# Refining a minibinder against a Pseudomonas DUF3304 protein

The target is a DUF3304 domain-containing protein from Pseudomonas.

Target sequence: MFASEKRPLHIGRWVVLLLVAAIAFWYYAPPKLYVFYSKDGAEDFSYVLNTQNRIVRGNLRPGETTGDVGHIFPNEDFFMRLDWWSNKGRSHCINITPRWPTTEIHLDRNGDIDNSEGSGTDADRLKPCVAGSAKP

Starting binder: QDYKEAYKEQVDHIKKIDPNYDPKKDPIIQNMKKAKYDFSNVSFKSEEDVDFFFFYIPILELLDFFKKYFLQ

Co-folded model of the target and the binder:
Amino acid sequence: MFASEKRPLHIGRWVVLLLVAAIAFWYYAPPKLYVFYSKDGAEDFSYVLNTQNRIVRGNLRPGETTGDVGHIFPNEDFFMRLDWWSNKGRSHCINITPRWPTTEIHLDRNGDIDNSEGSGTDADRLKPCVAGSAKP
Amino acid sequence: QDYKEAYKEQVDHIKKIDPNYDPKKDPIIQNMKKAKYDFSNVSFKSEEDVDFFFFYIPILELLDFFKKYFLQ
Repeated sequence: MFASEKRPLHIGRWVVLLLVAAIAFWYYAPPKLYVFYSKDGAEDFSYVLNTQNRIVRGNLRPGETTGDVGHIFPNEDFFMRLDWWSNKGRSHCINITPRWPTTEIHLDRNGDIDNSEGSGTDADRLKPCVAGSAKP
Repeated sequence: QDYKEAYKEQVDHIKKIDPNYDPKKDPIIQNMKKAKYDFSNVSFKSEEDVDFFFFYIPILELLDFFKKYFLQ
């Protein structure tokens, strides 16, 4: 029969280690999306980032970054879509399939997605929002 | 929650790309009505600020999971 033990330093150390491991897992397990806007940008953008059960919206000014996380255990209904626009510019939209550990989107100074080699943009994770007509 | 405003903003801007867009046929836009969180006026100055937000989101999802399965 194992009665309750009074070795709090030993048991407490294991509890702390398990909590740290759980927190680290919870932080690192979901894939992360980063959206970088060039510091040379000409305009401020408004954006809406829609990740299934969560909406993040606001402003993206030159040199700023936004993003969100995917789900640790995504279901078949998972989606991630980013819209961004300026008062005088075009509206943009992109669907994103985030890749672990991170997926990056780099916007050039015009607010267009920079798909060039070496830009850092994960173009293989991006799909147009509307069928067959618009490019990011 | 101001999901109606986010819904309109996104629909209006998609229609500028495709004027024939019908939001009722887009399950992603219709799913915004089920959004649990709407973080408005979000502007991050740096990647570090975004990283803090990424830490906060899993905590919210954990709390929702706990409510769903333990506080019925």

All structures and binding effects described here are predictions, and none comes from a measurement.

## 1. K16->L/K45->E

Our model suggests that K16->L/K45->E has little effect on recognition of the target, so the starting design stays. Binder K45 pairs with target E64 but also sits near the positive R61. Glutamate gives up both the attraction and the repulsion, which may cancel. Binder position 16 only grazes the target either way.

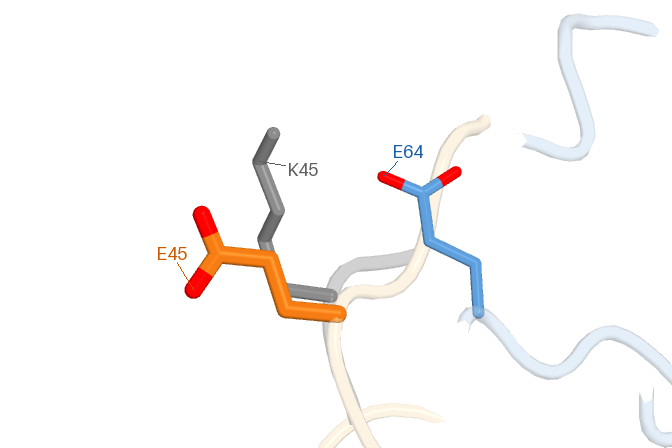
K45->E beside target E64, with the old side chain gray, the new one orange and the target blue. Each close-up shows one of several predicted models, with close polar atoms joined by dashes; a bond that most other predictions lack is treated as absent in the text.

## 2. Q10->R/I29->M

The Q10->R/I29->M mutant's predicted engagement fades, and it is dropped. Binder R10 turns a hydrogen bond with target D83 into a salt bridge, but brings positive charge close to target R81. That repulsion may outweigh the gain, although M29 also loses the isoleucine's packing against the same arginine.

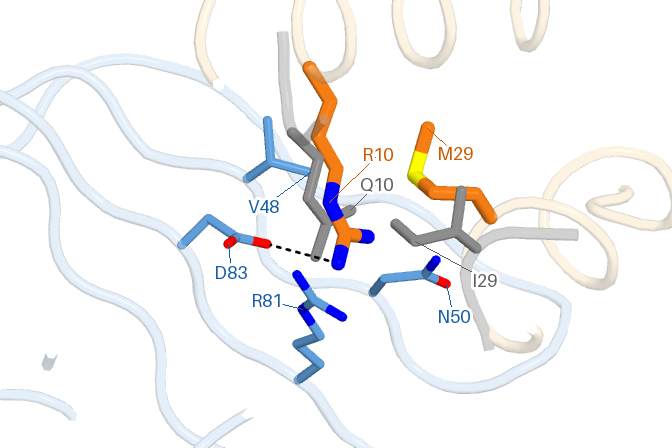
Q10->R/I29->M with target V48, N50, R81 and D83.

## 3. V50->I/I59->V

Should V50->I/I59->V be adopted, the target is expected to be held about as tightly, so neither replacement is kept. Binder I50 retains valine's contacts with target Y34, T65 and T66 and reaches G67, with no evident benefit. Binder position 59 makes no consistent contact.

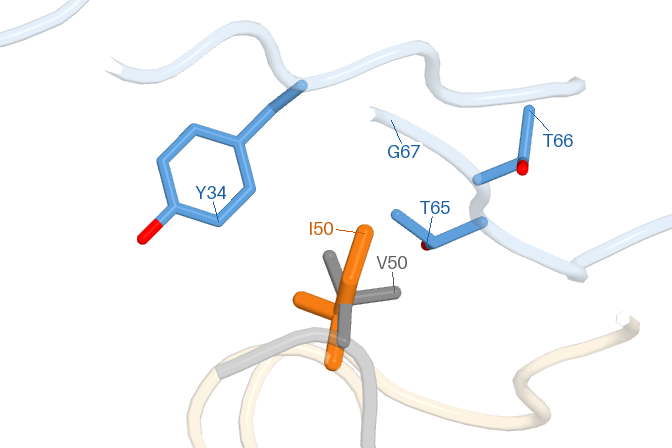
V50->I with target Y34, T65, T66 and G67.

## 4. E5->K/P58->G

Incorporating E5->K/P58->G boosts predicted affinity, making this the best design so far. Glycine largely gives up the proline's contact with target W26, but binder F65 now meets that ring, and binder L62 reaches target A22 and I23. Removing a proline may let the third helix settle against the target's helix. Binder K5, which only brushes target R57, could also contribute.

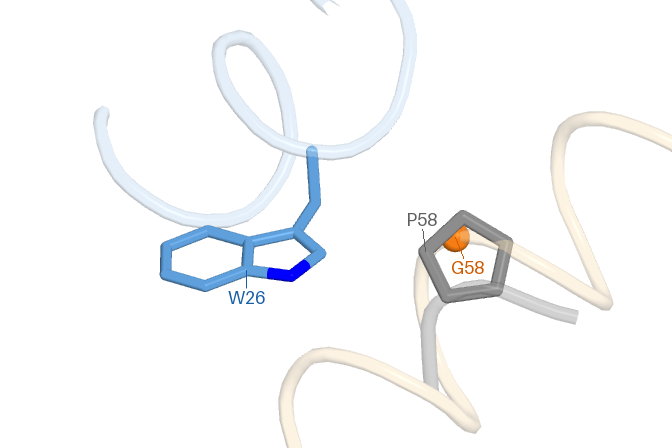
P58->G beside target W26.

## 5. I17->L/E47->L

The I17->L/E47->L mutant is predicted to associate about as readily as the best design so far, and is set aside. Binder L17 keeps target S91 but leaves V130, G132 and S133. Binder L47 lies against target Y34 and F36 just as glutamate does, suggesting that this contact needs no charge.

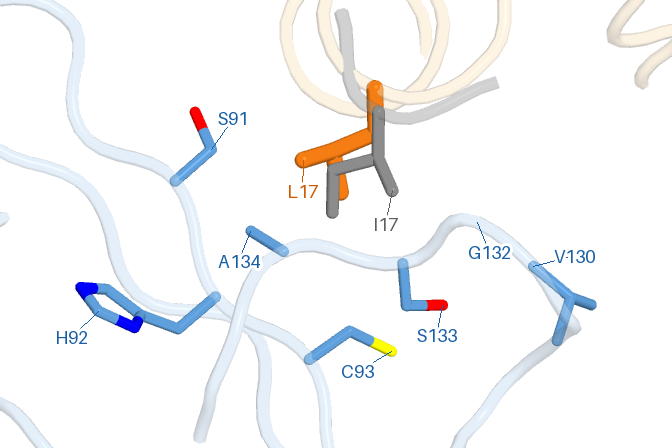
I17->L with target S91, H92, V130, G132 and S133.

## 6. K16->T/F44->Q

If the binder takes on K16->T/F44->Q, its modelled engagement is impaired, so both are discarded. Binder T16 gains a hydrogen bond to target S91. However, binder F44 covers target T65 and T66, while glutamine reaches only T66. A broad, nonpolar ring may suit this stretch of strand better.

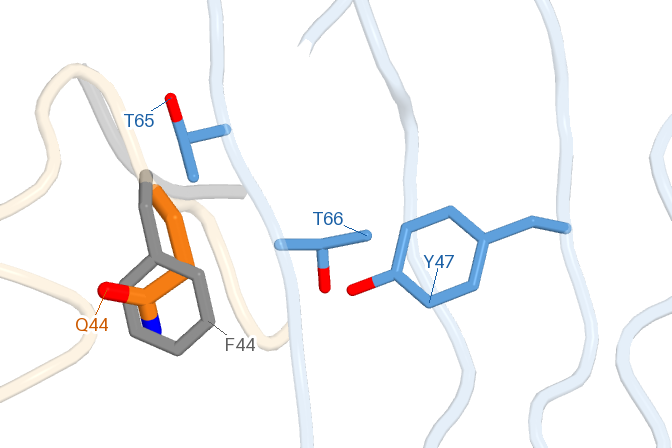
F44->Q with target Y47, T65 and T66.

## 7. D2->L/I57->V

Our model suggests that D2->L/I57->V leaves recognition about the same, and the pair is not kept. Binder position 2 loses a backbone hydrogen bond to target R57. Binder V57 still rests on target R54 and also touches V69, so a smaller branched residue seems tolerable.

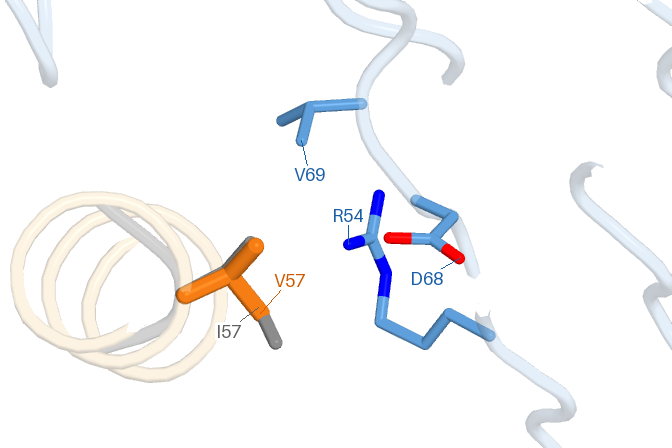
I57->V with target R54, D68 and V69.

## 8. F53->V/F55->M

The F53->V/F55->M mutant's computed engagement fades sharply, and both phenylalanines stay. Binder V53 no longer reaches target V56, and M55 only skims target I23 and Y27, where the original ring packs. Lost hydrophobic burial is the likely cost, though the two replacements cannot be separated.

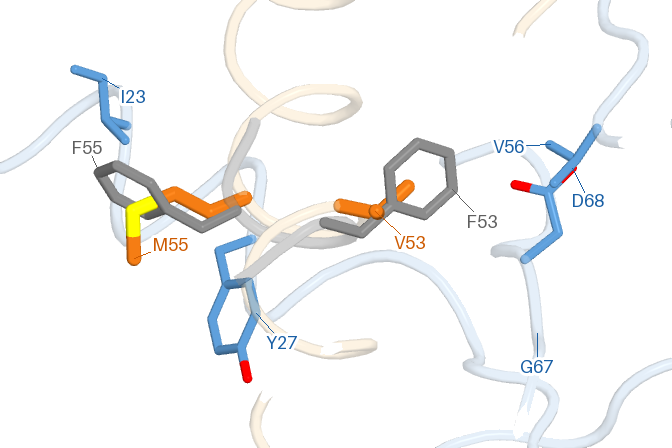
F53->V/F55->M with target I23, Y27 and V56.

## 9. K45->Y/F54->D

Should K45->Y/F54->D be adopted, the target is expected to be held more weakly, so the mutant is dropped. Binder F54 spans target K32, Y34, G67, D68 and V69. Aspartate keeps only the V69 packing and puts negative charge near target D68, both plausible penalties. Binder position 45 remains peripheral.

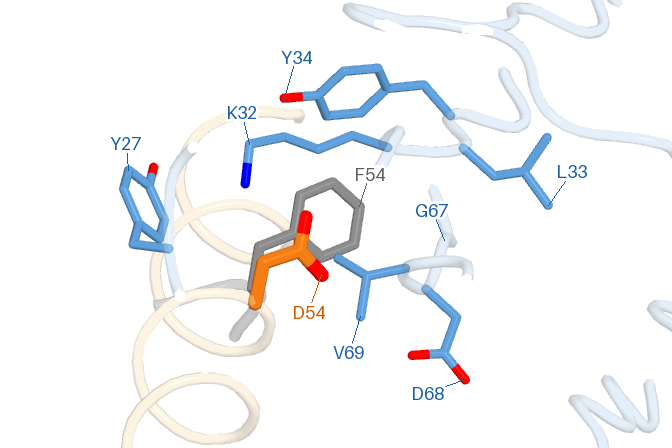
F54->D with target K32, Y34, G67, D68 and V69.

## 10. I14->L/I17->L

Incorporating I14->L/I17->L raises predicted affinity, and both replacements carry forward. Binder position 14 goes from grazing target R81 and D83 to packing against C93. Binder L17 trades target V130, G132 and S133 for H92, while binder H13 gains hydrogen bonds to target D83 and the H92 backbone. Since I17->L also appears in the neutral fifth mutant, L14 may matter more, but it is never tested alone.

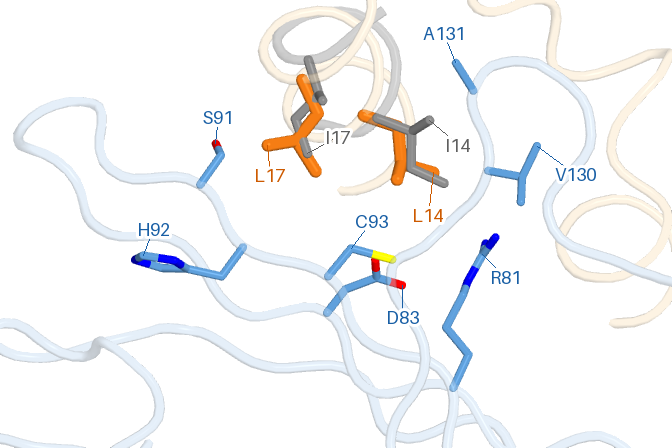
I14->L/I17->L with target R81, D83, S91, H92 and C93.

## 11. Q10->R/I28->T/A35->N/E47->R

The Q10->R/I28->T/A35->N/E47->R mutant is predicted to associate less readily than the best design so far, which stands. Binder R47 gains a salt bridge to target E104, and N35 a hydrogen bond to the target's R54 backbone. Possibly offsetting these, binder R10 again pairs with target D83 at the price of approaching R81, and binder T28 loses isoleucine's contact with target N50.

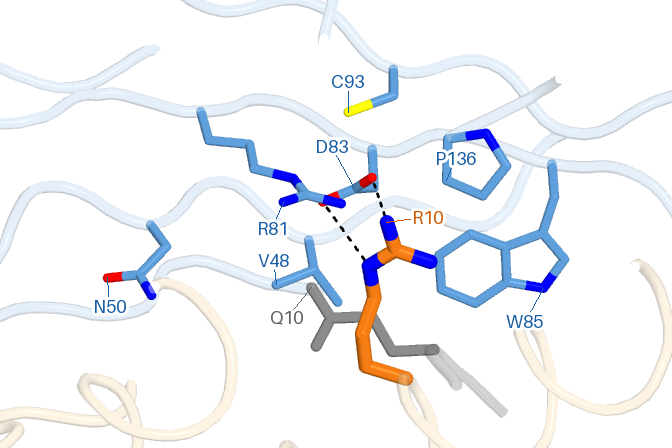
Q10->R with target V48, N50, R81, D83 and W85.

## 12. E9->K/A35->L

If the binder takes on E9->K/A35->L, its modelled engagement weakens, so neither is retained. Binder K9 still lies against target W85, and L35 extends alanine's contact with target I55 to N53 and R54. These contacts do not explain the decline, though packing is lost elsewhere, including that of binder D38 against target I55.

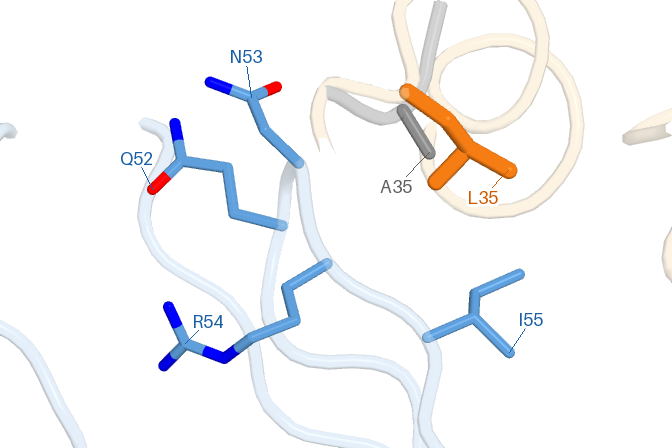
A35->L with target Q52, N53, R54 and I55.

## 13. D18->M/K33->P/D38->Y/L62->F

Our model suggests that D18->M/K33->P/D38->Y/L62->F greatly enhances recognition, and this becomes the best design so far. Where binder D18 touches only target A131, methionine also covers C129, V130 and A134, a largely nonpolar patch. Binder Y38 swaps a salt bridge with target R57 for packing, and binder E9 takes over the charge pairing. Binder F62 keeps target A22 and W26 while exchanging I23 for L19, and binder P33 makes no lasting contact. Broader hydrophobic coverage is a reasonable explanation, but no single replacement can claim the gain.

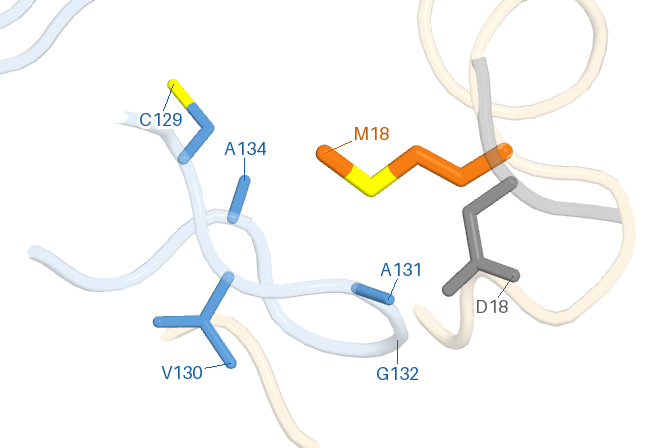
D18->M with target C129, V130, A131 and A134.

## 14. Q10->Y/F62->L

The Q10->Y/F62->L mutant's predicted engagement fades, and it is set aside. Binder Q10 hydrogen-bonds to target N50 and D83, whereas tyrosine keeps only the D83 bond and adds packing with W85. Binder L62 gives up target L19 for I23, and the bridge from binder E9 to target R57 disappears. Either replacement could be responsible.

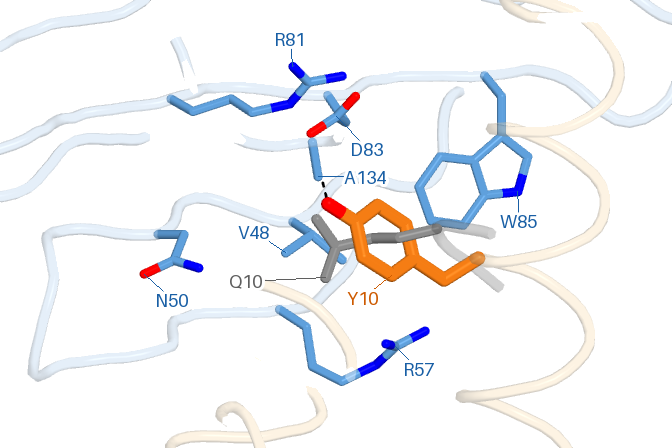
Q10->Y with target V48, N50, R57, D83 and W85.

## 15. D26->G/K36->Q/F39->L/F62->L

Should D26->G/K36->Q/F39->L/F62->L be adopted, the target is expected to be held far more weakly, so none is kept. Binder G26 loses the salt bridge to target R81, L39 loses packing with target R54, and L62 again leaves target L19. The backbone hydrogen bonds of binder positions 36 and 39 survive, yet the binder shifts on the target. Strand pairing alone seems insufficient to fix its position.

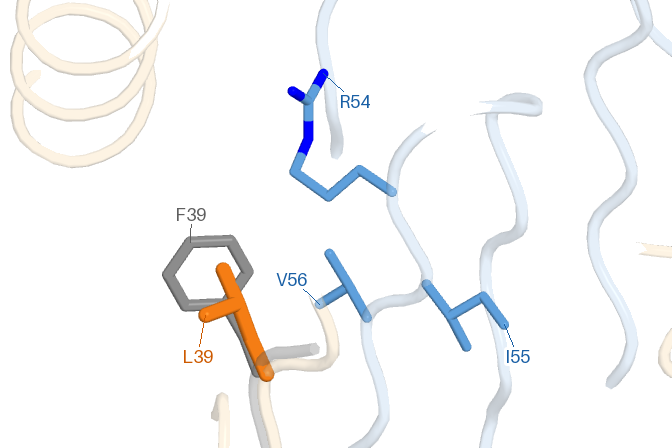
F39->L with target R54, I55 and V56.

## 16. K5->N/V50->F

Incorporating K5->N/V50->F sharply reduces predicted affinity, and the pair is dropped. Binder F50 adds target G67 to valine's contacts, but binder F44 loses packing with target T65, and binder V42 a backbone hydrogen bond to target N59. With isoleucine tolerated here, the ring may simply be too bulky. Binder N5 also loses lysine's packing against target R57, along with its repulsion.

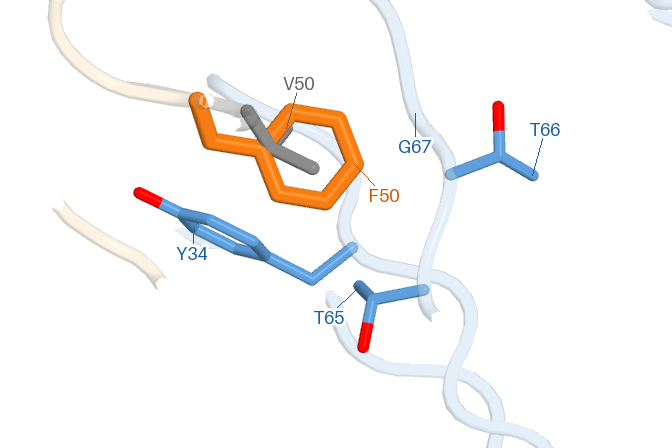
V50->F with target Y34, T65, T66 and G67.

## 17. A6->L/Y21->N

The A6->L/Y21->N mutant is predicted to associate far less readily than the best design so far, and is discarded. Binder L6 presses against target R57, which alanine only brushes, while N21 loses tyrosine's contact with target S133. Binder Q10 also loses its hydrogen bonds to target N50 and D83, perhaps because the larger leucine displaces the first helix.

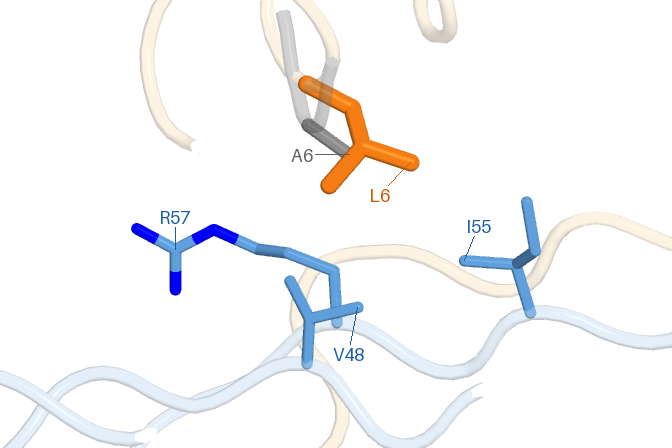
A6->L with target V48, I55 and R57.

## 18. Q10->Y/K36->T

If the binder takes on Q10->Y/K36->T, its modelled engagement is severely impaired, so neither carries forward. Binder T36 preserves backbone pairing with target N53. Binder Y10 exchanges the hydrogen bond to target N50 for one to R81, while binder L14 leaves target C93 and A134, and L17 leaves target H92. The ring may crowd this helix, although the threonine could share the blame.

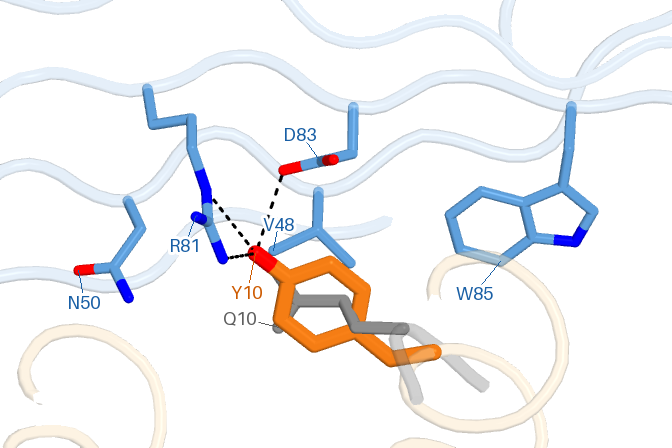
Q10->Y with target V48, N50, R81, D83 and W85.

## What the predictions favor

The best design overall is mutant 13, which carries E5->K/I14->L/I17->L/D18->M/K33->P/D38->Y/P58->G/L62->F. It is predicted to bind far better than the start, with a confidently modelled interface.

Final binder: QDYKKAYKEQVDHLKKLMPNYDPKKDPIIQNMPKAKYYFSNVSFKSEEDVDFFFFYIGILEFLDFFKKYFLQ

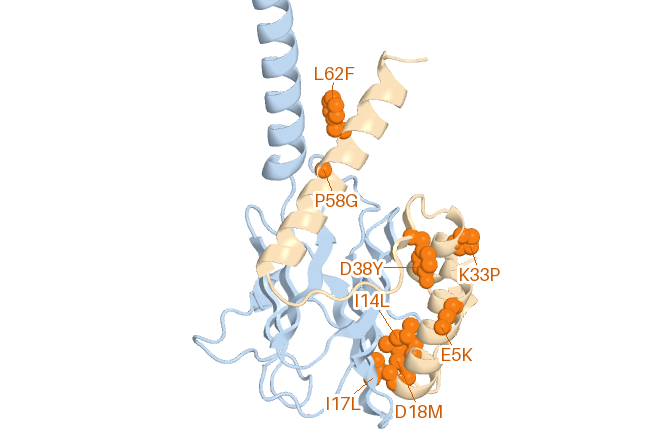
The final complex, with the target pale blue, the binder pale orange and side chains that differ from the start as orange spheres.

The predictions favor a binder whose residues 36 to 42 pair, backbone to backbone, along target N53 to N59, with aromatic Y38 and F39 covering that strand. Beyond it, they favor large hydrophobic rings: binder F44 on target T65 and T66, F53 on target V56, F54 around target Y34 and V69, and F55, F62 and F65 against the target's helix. On the other flank, binder L14, L17 and M18 supply nonpolar packing around target C93 and V130.

The favored polar arrangement has binder Q10 linking target N50 and D83, binder H13 bonding to target D83 and S91, and acidic binder E9, D26 and E61 facing target R57, R81 and R54, respectively.

Because every mutant combines replacements, the cautions are inferences. The predictions disfavor arginine or tyrosine at binder position 10, large side chains at 6 and 50, proline at 58, and smaller or polar substitutes for the interface phenylalanines. They also suggest checking the neighbors before adding a charge, since a new salt bridge may gain nothing when a like charge sits beside it.